Mutating an antibody against a phage minor tail protein

The target was a minor tail protein from Caudoviricetes, or possibly one domain of it: MQTHAKHPADVRDLTFGFTKFLGRTGDSIASASFTADPGLTLGSNTHTLGVATVRVSGGAVDTDYRVTCSVTTSSGQIVNRSVIVQVRDL

The starting binder was an antibody Fv with heavy and light variable domains: VH: EVQLVESGGGLVQPGGSLRLSCAASGFTFYIYSMNWVRQAPGKGLEWVGQIKDKAYGGTTHYAESVKGRFTISRDDSKNSLYLQMNSLKTEDTAVYYCARLDQDIEADDYWGQGTTVTVSS VL: DIVMTQTPLSLSVTPGQPASISCKSSQSIEDILVLDKLNWVLQKPGQSPQRLIYEADTRDSGVPDRFSGSGSGTDFTLKISRVEAEDVGVYYCMQSYNNFTFGQGTKLEIK

Residues are numbered sequentially along each chain. Those marked heavy or light belong to the antibody, and all others to the target. Every structure and binding outcome described here was computed, not measured.

The site combined strands, a helix and the target's amino terminus. The heavy chain lay against strand residues D64 to R66 and S82 to I84, while the light chain covered K20, F21 and R24 on the helix and V79 on a strand. Acidic antibody side chains formed salt bridges with R24, R66 and R81. This design was the initial baseline.

The first variant, light L33N, replaced a CDR-L1 leucine that rested against F21, V79 and R81. For binding to the target, the mutation was predicted to be harmful. The complex could not be modelled with confidence, so the new contacts were unknown. A polar amide was probably a poor substitute for leucine beside the hydrophobic F21 and V79.

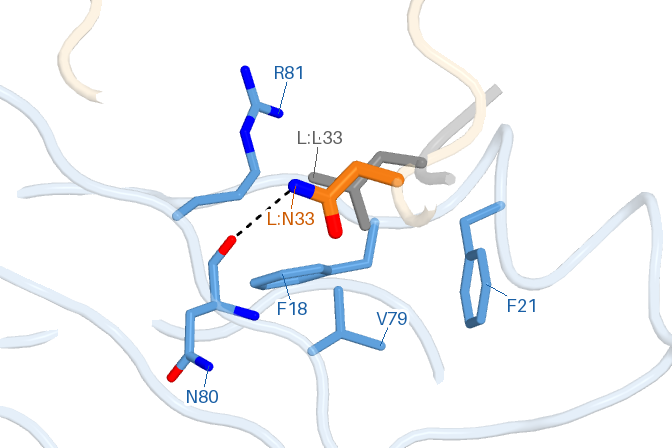
Light L33N, with the old side chain in gray, the new one in orange, and target residues including F21, V79 and R81 in blue. These views use one predicted model apiece and draw its polar contacts as dashes; the description keeps to bonds found in a majority of the models.

Heavy E106Q removed the charge from a CDR-H3 glutamate that touched Q2 and formed a salt bridge with R81. It rendered the binder neither more nor less potent in predicted binding. The glutamine lay against M1 and Q2, and its backbone hydrogen-bonded to that of S82. These contacts may have offset the lost salt bridge.

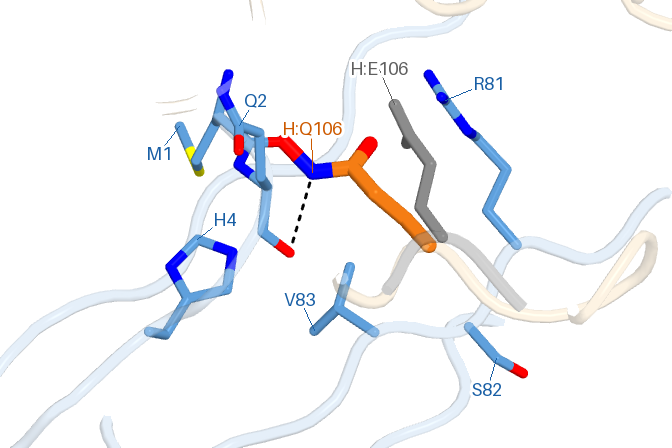
Heavy E106Q with target M1, Q2, R81 and S82.

Light R59E reversed the charge of a CDR-L2 residue that had no lasting contact with the target. With this mutation, the computed affinity stayed about where it was. The glutamate also found no partner, which probably explained the indifference, although heavy I31 gained a contact with I84.

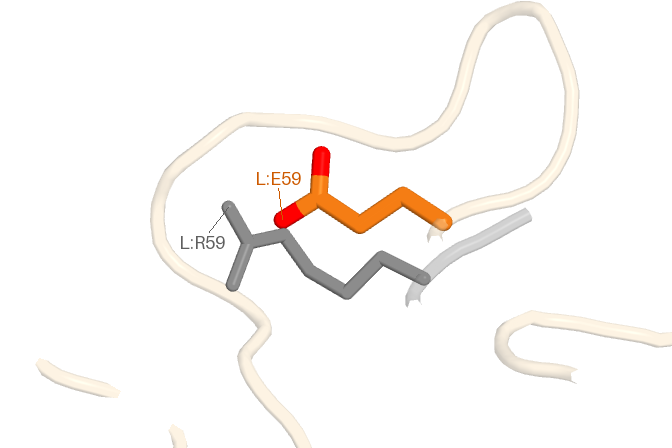
Light R59E, with no target residue near enough to be shown.

Light E30N put a shorter, neutral side chain in place of the CDR-L1 glutamate paired with R24. According to the structural model, it greatly decreased binding. No reliable arrangement of the complex emerged, but asparagine cannot form a salt bridge, which suggested that the pairing with R24 was an important anchor.

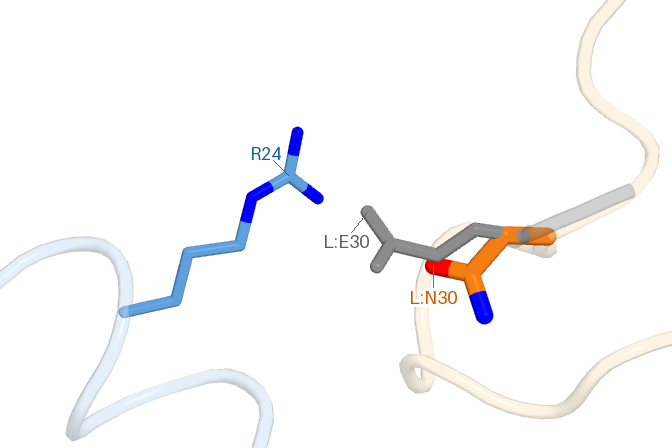
Light E30N with target R24.

Heavy I105A + heavy E106I changed adjacent CDR-H3 residues. The isoleucine had touched R66, S82, V83 and I84, and the glutamate Q2 and R81. What followed for predicted binding was enhancement, and this variant became the baseline.

Heavy A105 only grazed M1 and Q2, while heavy I106 now lay along S82, V83 and I84 and made a backbone-to-backbone hydrogen bond with I84. Heavy I31 and heavy A107 also gained contacts with I84. In effect, the isoleucine had moved one place along the loop, which plausibly let the loop fit the strand better. Neither mutation was tested alone, so the credit belonged to the pair.

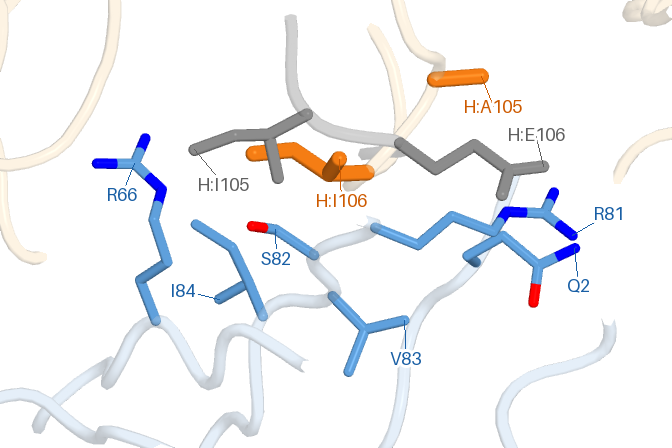
Heavy I105A + heavy E106I with target Q2, R66 and R81 to I84.

Heavy A55Y + light V34W introduced two aromatic rings. The CDR-H2 alanine had scarcely reached R66, whereas the CDR-L1 valine sat against K20, F21 and R24. For modelled binding, the pair was very harmful. The tyrosine leaned on R66 and hydrogen-bonded to D37, and the tryptophan touched F21, R24 and T25 but not K20. New contacts thus did not guarantee a gain. The tryptophan may have been too bulky for the helix surface, though this variant could not separate the two effects.

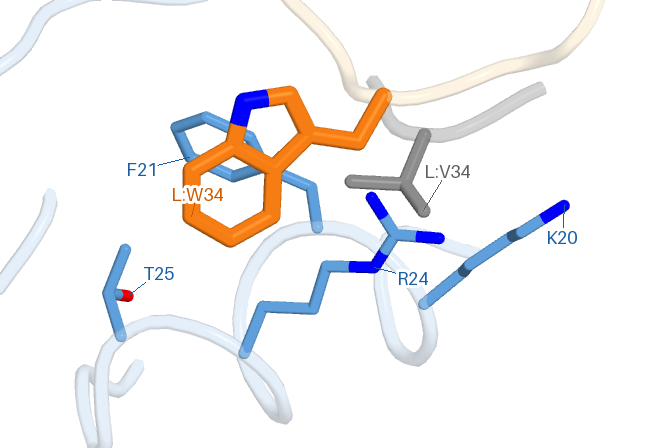
Light V34W with target K20, F21, R24 and T25.

Heavy T28K replaced a CDR-H1 threonine that lay against D64 and hydrogen-bonded to it through both backbone and side chain. It rendered the binder far less potent in the prediction, and the antibody could not be placed with confidence. Lysine might seem a natural partner for aspartate, but the threonine hydroxyl had bonded to the backbone of D64, a short-range interaction that a long, flexible side chain probably could not reproduce.

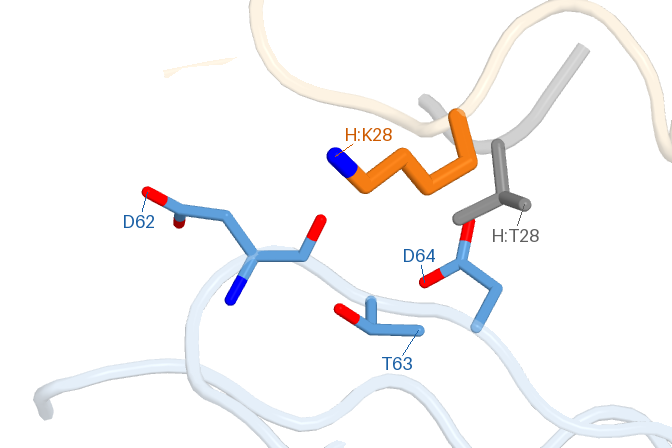
Heavy T28K with target D62, T63 and D64.

Light L35D placed an acid where a CDR-L1 leucine had brushed K20 and R81. With it, the expected affinity remained essentially where it was. The aspartate formed a salt bridge with R81. Meanwhile, heavy I106 exchanged its backbone hydrogen bond with I84 for one with T3, and heavy I31 and heavy A107 lost contact with I84. Gains and losses apparently cancelled, and the mutation was not kept.

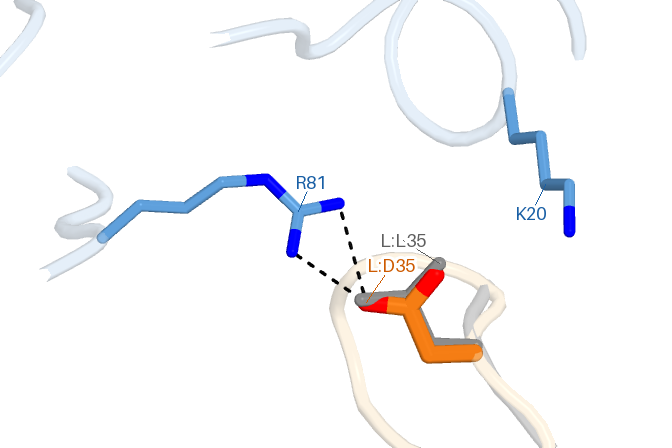
Light L35D with target K20 and R81.

Heavy I106E + light V34G restored glutamate in place of the isoleucine along S82 to I84 and removed the valine side chain facing K20, F21 and R24. According to the model, the combination sharply decreased binding. The structure was too uncertain for contacts to be assigned. Loss of hydrophobic packing on both strand and helix was a likely cause, with each mutation's share unknown.

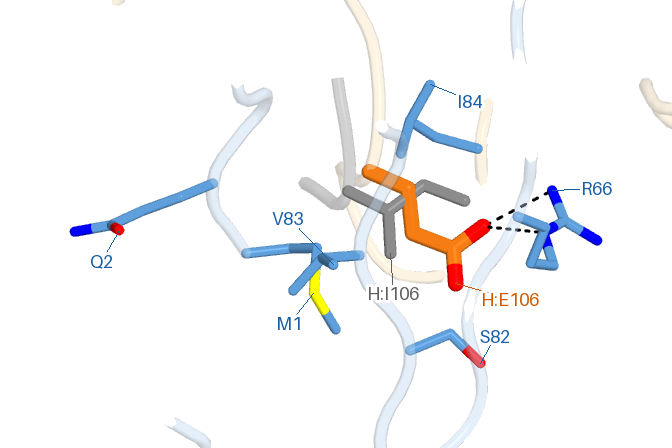
Heavy I106E with target residues including S82, V83 and I84.

The binder was next changed by light I32E, at a CDR-L1 position in only glancing contact with F21. The predicted result was stronger binding, and the mutation joined the baseline. The glutamate remained just as marginal to F21, so the contacts did not explain the gain. An acid may simply have suited the edge of a site rich in lysine and arginine.

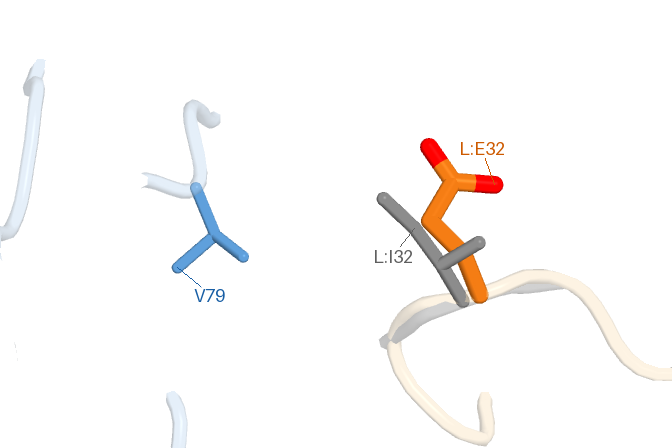
Light I32E with target V79.

Light V34I added one carbon to the valine set against K20, F21 and R24. For computed binding, it was detrimental. The isoleucine touched the same residues, so no lost partner accounted for the decline. The space beside the helix was perhaps too tight for even a modest enlargement.

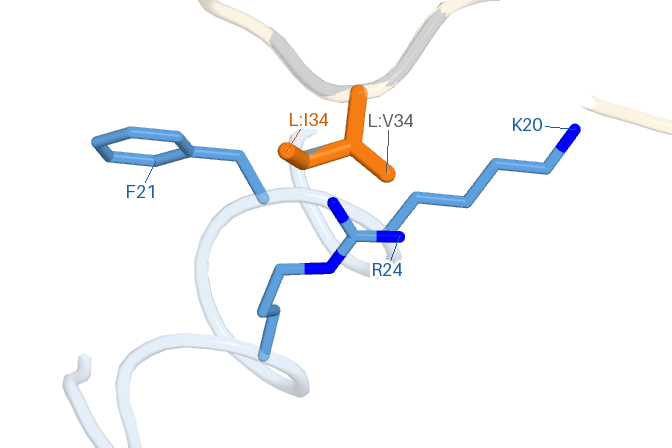
Light V34I with target K20, F21 and R24.

Light D60Y replaced a CDR-L2 aspartate that only skimmed Q2. It left the binder much less potent at binding in the model. The tyrosine made no persistent target contact. Elsewhere, heavy I31 lost its contact with I84, heavy I106 its backbone bond to I84, and heavy Y32 a hydrogen bond to Q86 present in the baseline. The effect therefore seemed indirect, with the added bulk or lost charge shifting how the antibody sat.

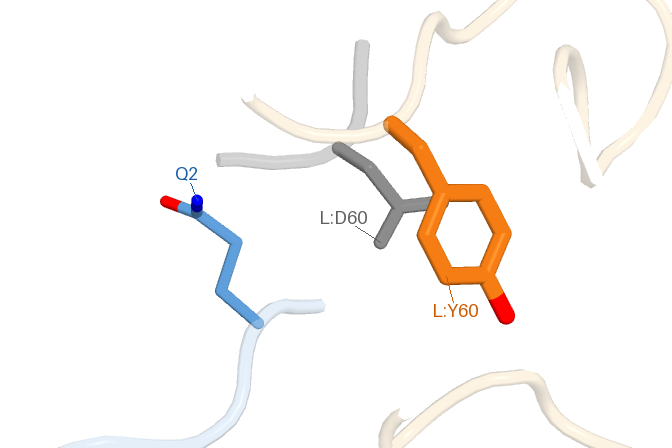
Light D60Y with target Q2.

Heavy D53E + light R59G lengthened the CDR-H2 acid paired with R66 and removed an arginine that had no stable partner on the target. With both mutations, the predicted affinity held roughly level, and the baseline was unchanged. Heavy E53 kept the salt bridge, and light G59 made faint contact with Q2. The flexible R66 side chain could apparently accommodate either length of acid.

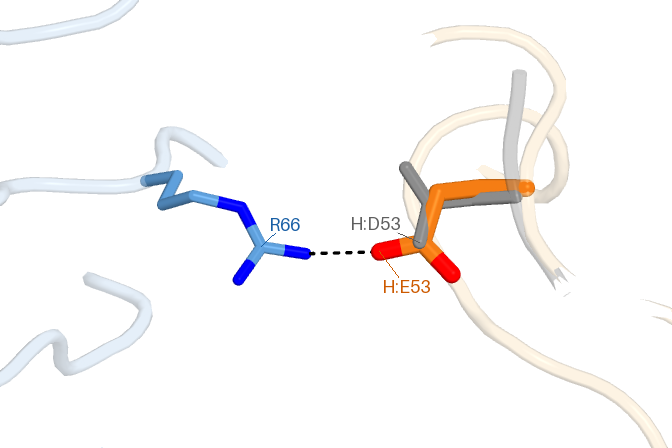
Heavy D53E with target R66.

Heavy I106N + light S61T altered the isoleucine on S82, V83 and I84 and a CDR-L2 serine at the fringe of Q2. According to the structural model, the pair decreased binding. The asparagine kept the backbone bond to I84 but packed against S82 alone. The threonine had no regular contact, and light Y54 lost a hydrogen bond to the backbone of Q2. Reduced hydrophobic coverage of the strand was a plausible cause, although the light-chain mutation could also have contributed.

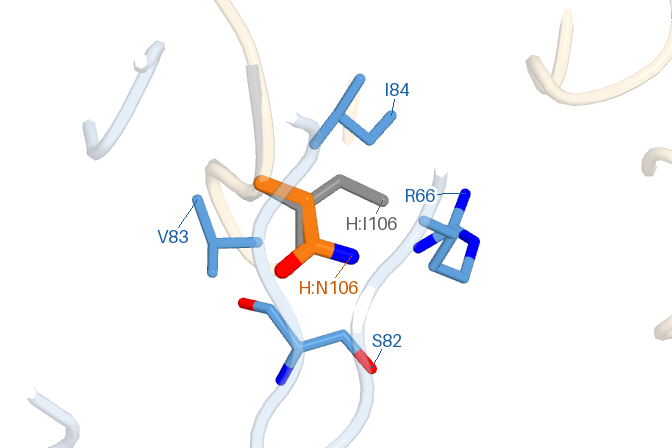
Heavy I106N with target R66, S82, V83 and I84.

Heavy T28K was tried again, now on the baseline containing light E32, and once more removed the threonine bonded to D64. What followed for predicted binding was severe impairment, again without a dependable structure. The repetition supported the inference that a complementary charge could not replace the threonine's close fit.

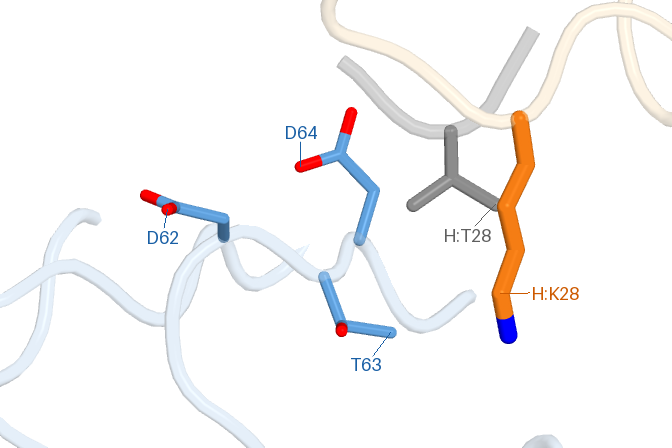
Heavy T28K beside target D62, T63 and D64.

Light E30K + light R59K reversed the charge facing R24 and made a conservative exchange at a position without steady target contact. For binding, the pair was predicted to be highly damaging. Neither lysine engaged the target, and the hydrogen bonds from heavy Y32 to Q86 and from light Y54 to Q2 disappeared. Light E30K was the likelier cause, since light E30N had been costly alone and light position 59 had tolerated other residues.

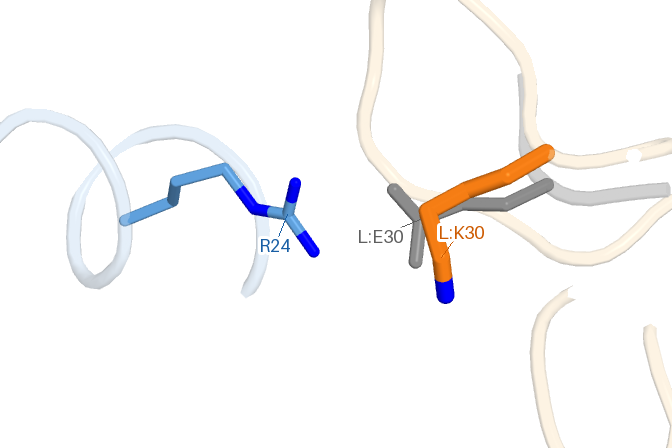
Light E30K with target R24.

Light V34W, this time alone, replaced the valine on K20, F21 and R24. It made the binder far less potent in modelled binding. The tryptophan touched R24 and T25 but neither K20 nor F21, and light Y54 lost its bond to Q2. Together with light V34I, this suggested that the penalty at this position grew with side-chain size.

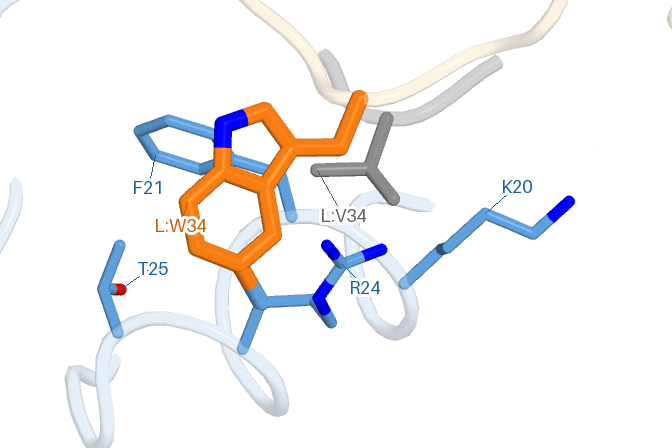
Light V34W beside target K20, F21, R24 and T25.

Heavy D53S exchanged the aspartate paired with R66 for a small, neutral residue. With it, the computed affinity fell steeply. The serine held no lasting contact with the target. Since glutamate had been tolerated here, the negative charge appeared to matter more than the exact length of the side chain.

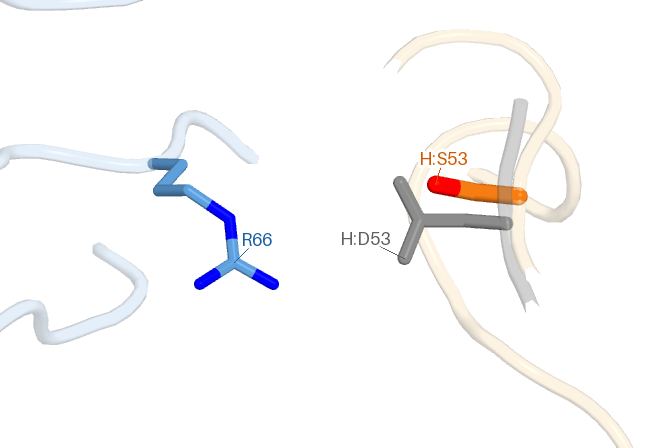
Heavy D53S with target R66.

The best design overall carried heavy I105A + heavy E106I + light I32E. It was predicted to bind far better than the starting antibody, and its interface was modelled with confidence.

Its sequence was: VH: EVQLVESGGGLVQPGGSLRLSCAASGFTFYIYSMNWVRQAPGKGLEWVGQIKDKAYGGTTHYAESVKGRFTISRDDSKNSLYLQMNSLKTEDTAVYYCARLDQDAIADDYWGQGTTVTVSS VL: DIVMTQTPLSLSVTPGQPASISCKSSQSIEDELVLDKLNWVLQKPGQSPQRLIYEADTRDSGVPDRFSGSGSGTDFTLKISRVEAEDVGVYYCMQSYNNFTFGQGTKLEIK

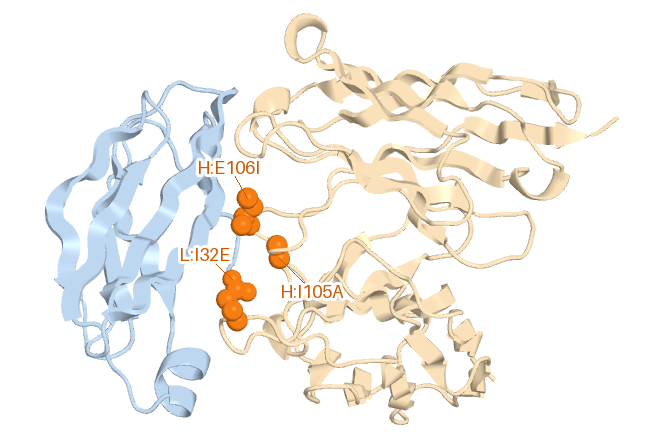
The final complex, with the target in pale blue, the binder in pale orange and the side chains that differ from the start as orange spheres.

The predictions favored a binder that met this target's basic residues with acids. The clearest needs were glutamate at light 30 for R24 and aspartate or glutamate at heavy 53 for R66. Light E55 and light D57 also paired with R81 and K20 in the final model, though neither was varied. Glutamate was preferred to isoleucine at light 32 without forming a salt bridge, whereas an extra bridge to R81 from light 35 brought no net gain.

The predictions also favored closely fitted packing: leucine at light 33 against F21 and V79, a compact valine at light 34 against the helix, and alanine at heavy 105 together with isoleucine at heavy 106 along S82 to I84. Threonine at heavy 28 held D64, with heavy I31 and heavy Y32 alongside. The changes to avoid were neutralizing or reversing the acids facing R24 and R66, making the hydrophobic contacts polar, enlarging light 34, and placing lysine at heavy 28 or tyrosine at light 60.